The target is a mitochondrial-like thioredoxin from an arthropod: SYTLKFIYSWCGPCKILEPRLETIIGSKNDKVHLAKVDIDANAELAMQYNVSEAVPHVIAYKNGQKESSFIGVQDQDQIESFVNKLIGS

The starting binder is a nanobody, numbered sequentially along its chain: QVQLQESGGGLVQAGGSLRLTCALSERTDSIAVLGWFRQPPGKEREFVASLRWRTGSTHYTDSVKGRFTISRDNAENTLYLQMNSLKTEDTAVYYCAALAYSRGGYYRLLNYWGQGTQVTVSS

The two are predicted to dock like this:
């Protein structure tokens, strides 16, 4: 199975990236699951445990194992390449 | 960067009230969430209340709901914790905290903490 974990907040770059991810994932015929993690909804835990994180952060998993990741905004060509590499094109 | 300094702690009788103040300064990072945490004697630091900077949305741990109120001033440089109906179990060092984001193509999550202020509730 293939999953992208999208760690995001209210930030401008996160709002730009989200629809691009949704478009690319939607084009893959349900081969890739998008799991969204709203870091703002979990802010109290992040503060409690001094969690350091960058947003937006996308982590790709294959059969539950981390394969690759990126931080920051990517264009649709970059995201498609990232996803195709994960699923083997 | 965000600098935080608490004040307003002290000794108060059970049933009483106390208002904690947190001064915000050196604000070069974008604040996302402000919060109050407390560390009771011999226990781990625990969440008390939070306030989302952009929306004003607040959250409270169950043990303080209806008794404590988090708020900020109009100038946005002071965070408050109004503590009413105080109980002996509220005795702790209270910390002001901020979750903030840096600029760039991505935002780095940054945690900032004050030095703490002691609140002691006597029976």
């Amino acid at each position: 199975s293939y999953t992208l974990k999208f760690i995001y907040s209210w930030c401008g770059p996160c709002k730009i990236l989200e629809p691009r991810l949704e478009t690319i994932i939607g084009s893959k015929n349900d081969k890739v699951h998008l799991a969204k993690v709203d870091i703002d909804a979990n802010a109290e835990l992040a503060m409690q445990y001094n969690v350091s994180e960058a947003v937006p952060h996308v982590i790709a998993y294959k059969n539950g194992q981390k394969e690759s990741s990126f931080i920051g905004v990517q264009d649709q060509d970059q995201i498609e390449s990232f996803v195709n590499k994960l699923i083997g094109s | 960067q965000v600098q935080l300094q608490e004040s307003g702690g002290g000794l108060v009788q059970a049933g009483g009230s106390l208002r904690l103040t947190c001064a915000l300064s050196e604000r070069t990072d974008s604040i996302a969430v402000l919060g109050w945490f407390r560390q009771p004697p011999g226990k781990e630091r625990e969440f008390v209340a939070s306030l989302r900077w952009r929306t004003g949305s607040t959250h409270y741990t169950d043990s303080v709901k209806g008794r404590f109120t988090i708020s900020r001033d109009n100038a946005e440089n002071t965070l408050y914790l109004q503590m009413n109906s105080l109980k002996t179990e509220d005795t702790a060092v209270y910390y002001c905290a901020a979750l903030a984001y840096s600029r760039g193509g991505y935002y780095r999550l940054l945690n900032y903490w004050g030095q703490g202020t002691q609140v002691t509730v006597s029976s």

All structures and binding changes here are computed predictions, and none has been confirmed by measurement.

Does L to M at position 34 make this nanobody a better binder? L34, in CDR1, only grazes the target's M47. No, predicted binding is no different. Methionine grazes the same residue, so we keep leucine.

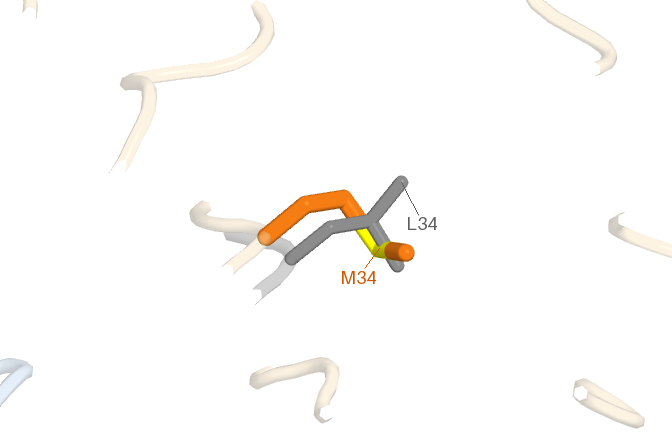
L to M at position 34, with the old side chain gray and the new one orange; target residues, blue in these close-ups, are too distant to appear. The close-ups each come from a single predicted structure, whose polar contacts are dashed; the text counts only contacts that most of the models share.

How does N to I at position 111 stack up against the parent sequence? In CDR3, N111 rests against the target's N50 and hydrogen bonds to its V51 backbone. The two are roughly level in predicted binding. Isoleucine trades that bond for packing on M47, N50 and V51, perhaps an even exchange. Asparagine stays.

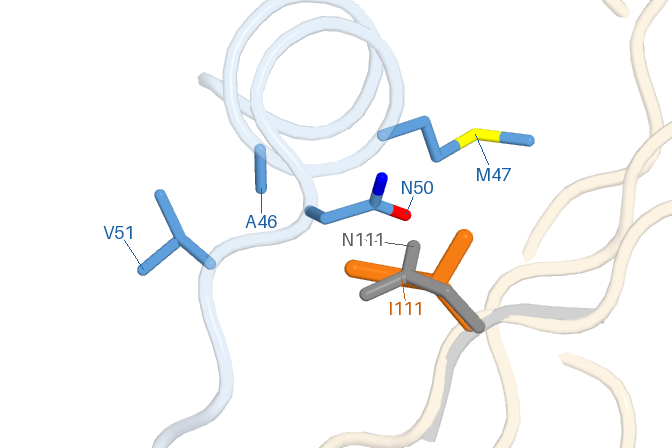
N to I at position 111, beside target residues A46, M47, N50 and V51.

Does Y to L at position 101 cost us any binding? This CDR3 tyrosine lies against the target's S9, W10 and V55 and hydrogen bonds to D40. No, binding is predicted to hold. Leucine merely brushes S9, C11 and V55, so the tyrosine's contacts may matter less than they appear to. With nothing gained, Y101 remains.

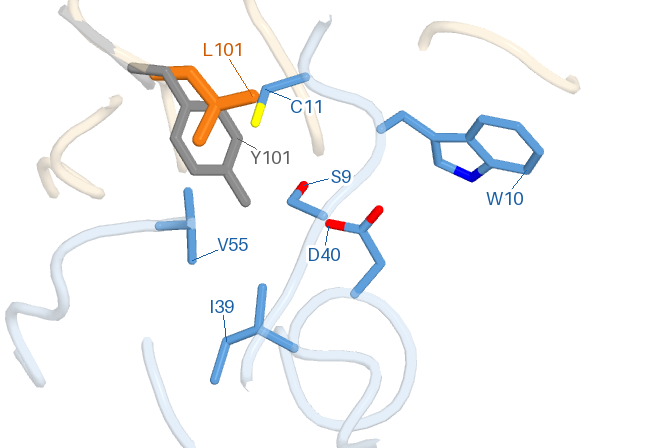
Y to L at position 101, with target residues S9, W10, C11, I39, D40 and V55.

What consequence does S to D at position 50 have? The binder's S50, in CDR2, touches and hydrogen bonds to the target's E44. Predicted binding becomes much weaker, and the variant has no reliable placement. Aspartate probably replaces a helpful hydroxyl with a negative charge that repels E44.

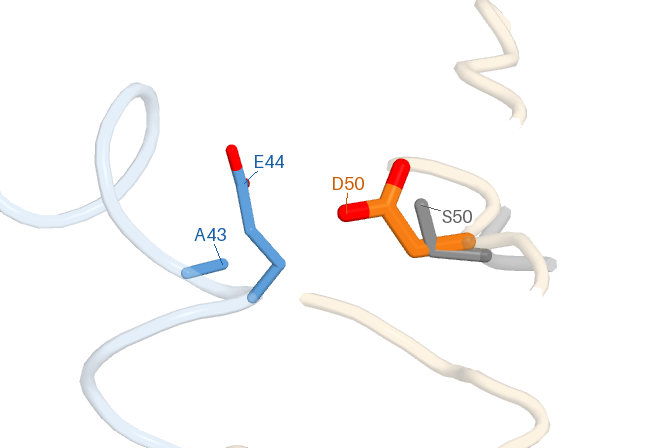
S to D at position 50, near the target's A43 and E44.

Is L to E at position 109 a neutral change? L109, in CDR3, packs against the target's I39 and E53, and its backbone hydrogen bonds to that of E53. No, it's predicted to be detrimental. The docking becomes uncertain, plausibly because a carboxylate suits neither greasy I39 nor acidic E53.

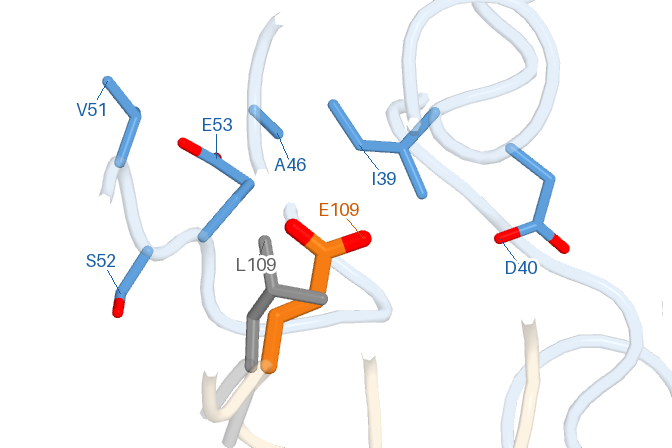
L to E at position 109, among target residues I39, D40, A46, V51, S52 and E53.

Does G to Q at position 35 make a better binder? G35, in CDR1, makes only glancing contact with the target's M47. No, the prediction is for a far worse one. No convincing complex emerges, and there may simply be no room for a long side chain here.

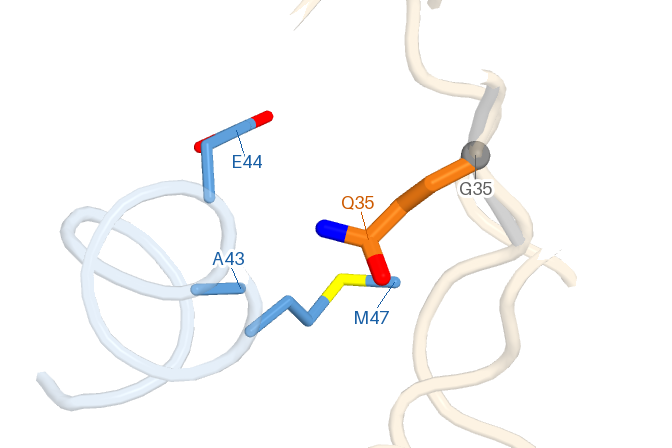
G to Q at position 35, laid onto the parent's pose near the target's A43, E44 and M47.

How does Y to W at position 107 compare with the parent sequence? Y107, in CDR3, sits against the target's C11 and P13 and forms a backbone-to-backbone hydrogen bond with V55. The variant comes out ahead in predicted binding. Tryptophan keeps that bond and packs on W10 and C11, so its broader ring probably covers this nonpolar patch better. The binder's R54 also no longer sits near the like charge of the target's K15. W107 joins the parent sequence.

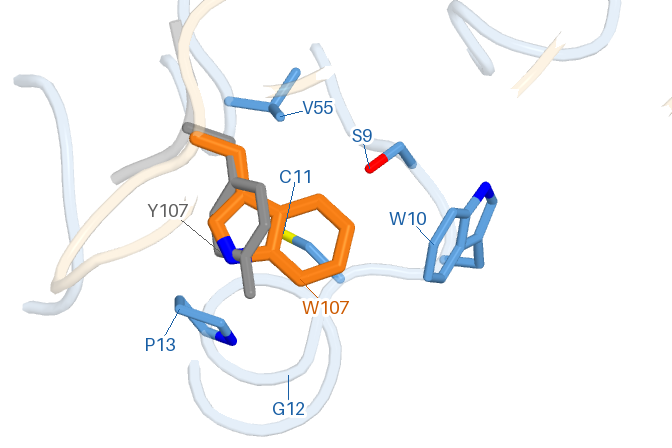
Y to W at position 107, with target residues S9 through P13 and V55.

Does R to S at position 52 cost us anything? R52, in CDR2, forms a salt bridge with the target's E44 and a hydrogen bond to its D40 backbone. Yes, a great deal of predicted binding is lost, along with any dependable pose. Serine is uncharged and probably too short to reach either partner.

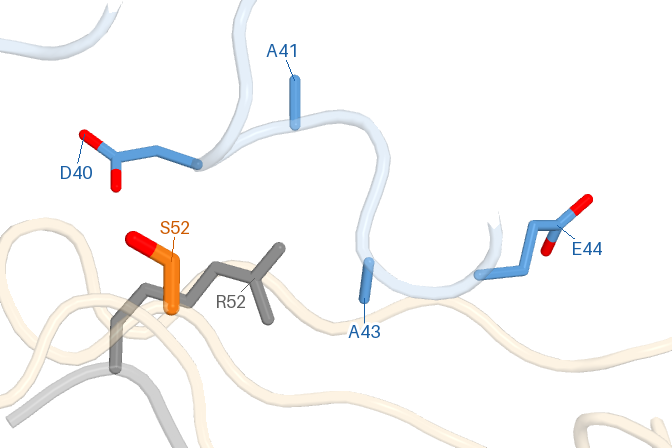
R to S at position 52, facing the target's D40, A41, A43 and E44.

What does G to D at position 104 do to binding? This CDR3 glycine just skims the target's P13. Binding is expected to weaken. Aspartate finds no lasting partner, and its neighbors rearrange: the binder's Y101 switches its hydrogen bond from the target's D40 to S9, Y106 leaves A54, and W107 leaves W10. Glycine's flexibility may help shape this loop.

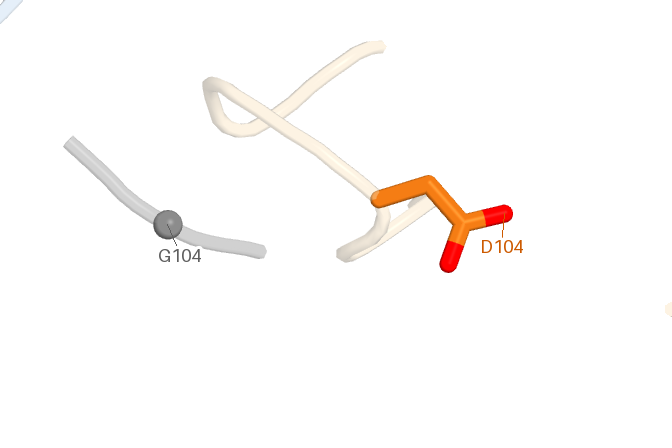
G to D at position 104, with the parent laid onto the new pose and no target residue close enough to draw.

Is it neutral to combine R to S at position 54, W to S at position 107 and N to M at position 111? The binder's R54 and W107 both lean on the target's W10, W107 also meets C11 and V55, and N111 bonds to the V51 backbone. No, the combination is predicted to be highly detrimental, leaving the binding mode unresolved. Losing the large side chains around W10 is a plausible cause, but this variant cannot apportion blame.

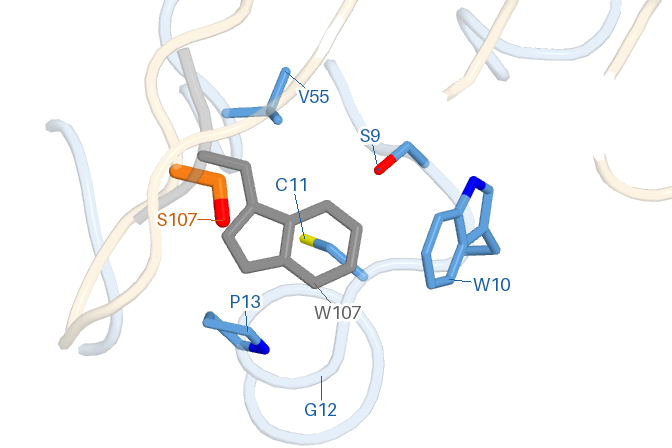
W to S at position 107, one of the combined mutations, with target residues S9 through P13 and V55.

Does R to Y at position 52 make a better binder? The arginine, again, engages the target's E44 and D40 backbone. No, a worse one by prediction. Tyrosine keeps a bond to the D40 backbone, packs on A43 and E44, and hydrogen bonds to E44, but cannot form a salt bridge. Together with the larger loss for serine, this suggests that both reach and positive charge count.

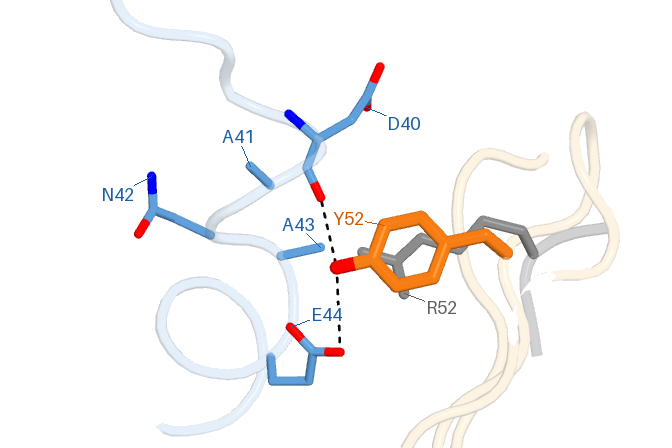
R to Y at position 52, alongside target residues D40 through E44.

How does A to F at position 97 stack up? A97, at the base of CDR3, is only just in contact with the target's M47. The variant falls far behind the parent sequence in predicted binding and cannot be docked with confidence. A bulky ring probably crowds either M47 or the nanobody's own fold.

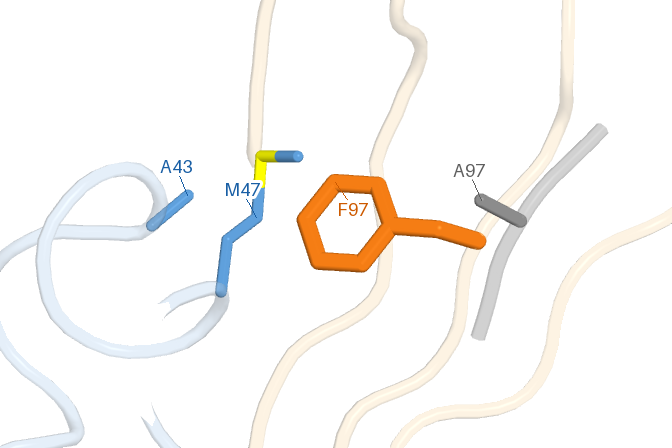
A to F at position 97, near the target's A43 and M47.

Does L to V at position 109 cost us any binding? The leucine contacts the target's I39 and E53 and pairs with the E53 backbone. No, it gains predicted binding. Valine keeps the backbone bond and packs on E53 and V55. A compact, beta-branched side chain may suit this strand-like pairing while staying nonpolar, unlike the earlier glutamate. We carry V109 forward.

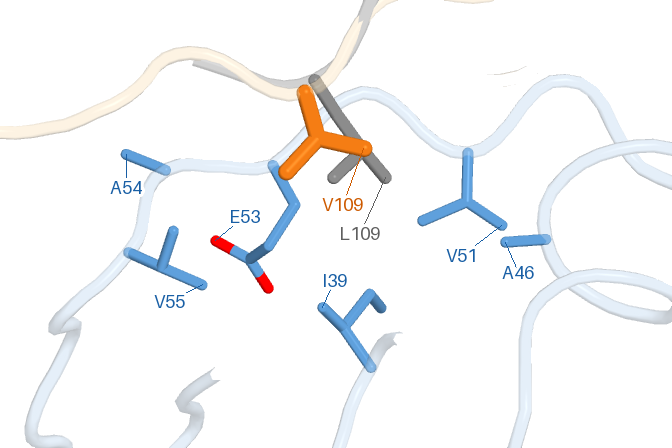
L to V at position 109, among target residues I39, A46, V51, E53, A54 and V55.

What consequence does W to S at position 107 have on its own? The tryptophan covers the target's W10 and C11 and bonds to the V55 backbone. Modelled binding becomes much weaker. Serine preserves the backbone bond but loses the packing, and new contacts from the binder's A32 to the target's W10 and from V109 to the S52 backbone do not compensate. The ring itself appears to matter, and its removal could account for the earlier combined loss.

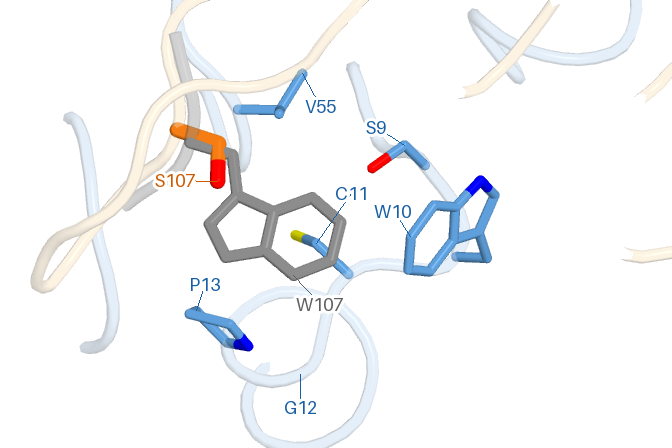
W to S at position 107, beside target residues S9 through P13 and V55.

Is it neutral to combine T to S at position 55, S to A at position 102 and N to Y at position 111? The binder's T55 and S102 have no consistent target contacts, while N111 bonds to the target's V51 backbone. No, the set is predicted to be strongly beneficial. Positions 55 and 102 stay out of contact, but Y111 packs on the target's A46, M47, N50 and S52 and hydrogen bonds to the S52 backbone. The binder's R52 adds a bond to the A41 backbone, V109 reaches A54, and W113 swaps its N50 hydrogen bond for packing on M47. Tyrosine offers both packing and bonding, where isoleucine offered only packing, but its share of the gain is not isolated. All three mutations enter the parent sequence.

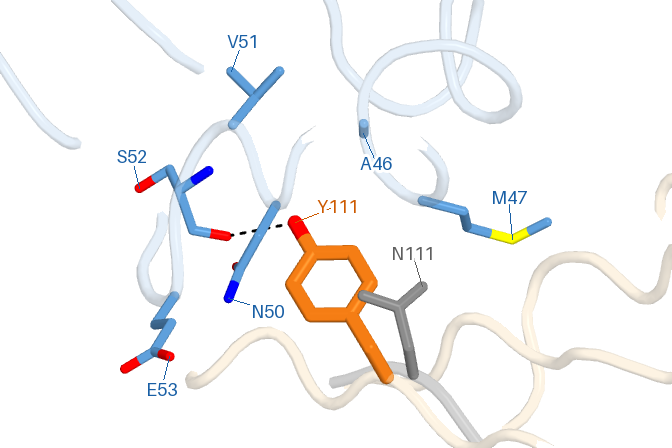
N to Y at position 111, one of the combined mutations, with target residues A46, M47 and N50 through E53.

Do A to V at position 98, Y to Q at position 101 and G to L at position 104 together make a better binder? In CDR3, A98 grazes the target's M47, G104 grazes P13, and Y101 lies on S9, W10, I39 and V55. No, they make a far worse one in the prediction. V98 still grazes M47, Q101 only brushes S9, W10 and D40, and L104 holds no contact. The binder's W107 gains packing on the target's V55, but R52 loses its A41 bond and R54 leaves W10. The loop may be distorted, though no single mutation can be blamed.

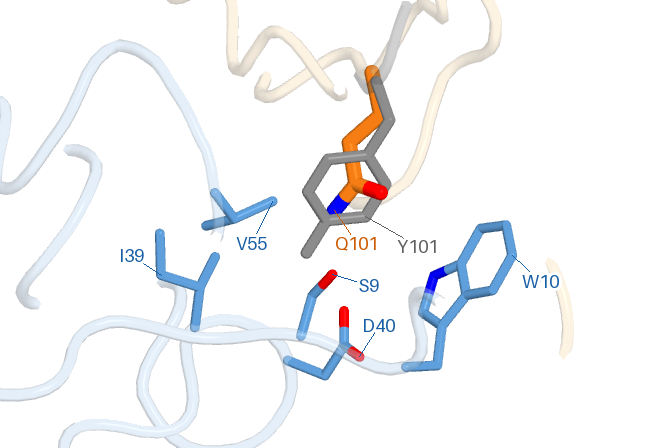
Y to Q at position 101, one of the combined mutations, with target residues S9, W10, I39, D40 and V55.

The best design carries S55, A102, W107, V109 and Y111, and is predicted to bind far better than the start, with a confidently modelled interface: QVQLQESGGGLVQAGGSLRLTCALSERTDSIAVLGWFRQPPGKEREFVASLRWRSGSTHYTDSVKGRFTISRDNAENTLYLQMNSLKTEDTAVYYCAALAYARGGYWRVLYYWGQGTQVTVSS

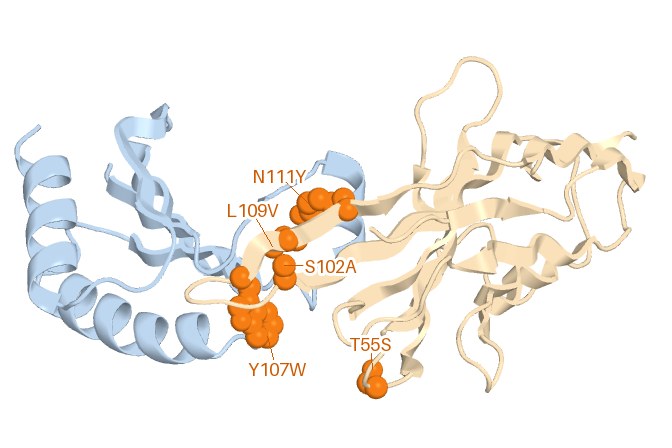
The final complex, with the target pale blue, the binder pale orange and the side chains that differ from the start as orange spheres.

For this target, the predictions favor a large aromatic at binder position 107, ideally tryptophan, over the target's W10, C11 and P13, and a compact nonpolar valine at 109. The backbones of these residues pair with the target's V55 and E53. The target's E44 appears to want arginine at binder position 52 and a small hydroxyl at 50. Tyrosine at 111 fits beside the target's M47, though its support comes from a combined variant. That methionine also meets the binder's V33, F37, L99 and W113, which were never varied.

The predictions argue against acidic side chains at binder positions 50 and 109, bulk at 35 and 97, and shrinking 52 or 107 to serine. Glycine looks safest at 104, a reminder that a residue can matter while hardly touching the target.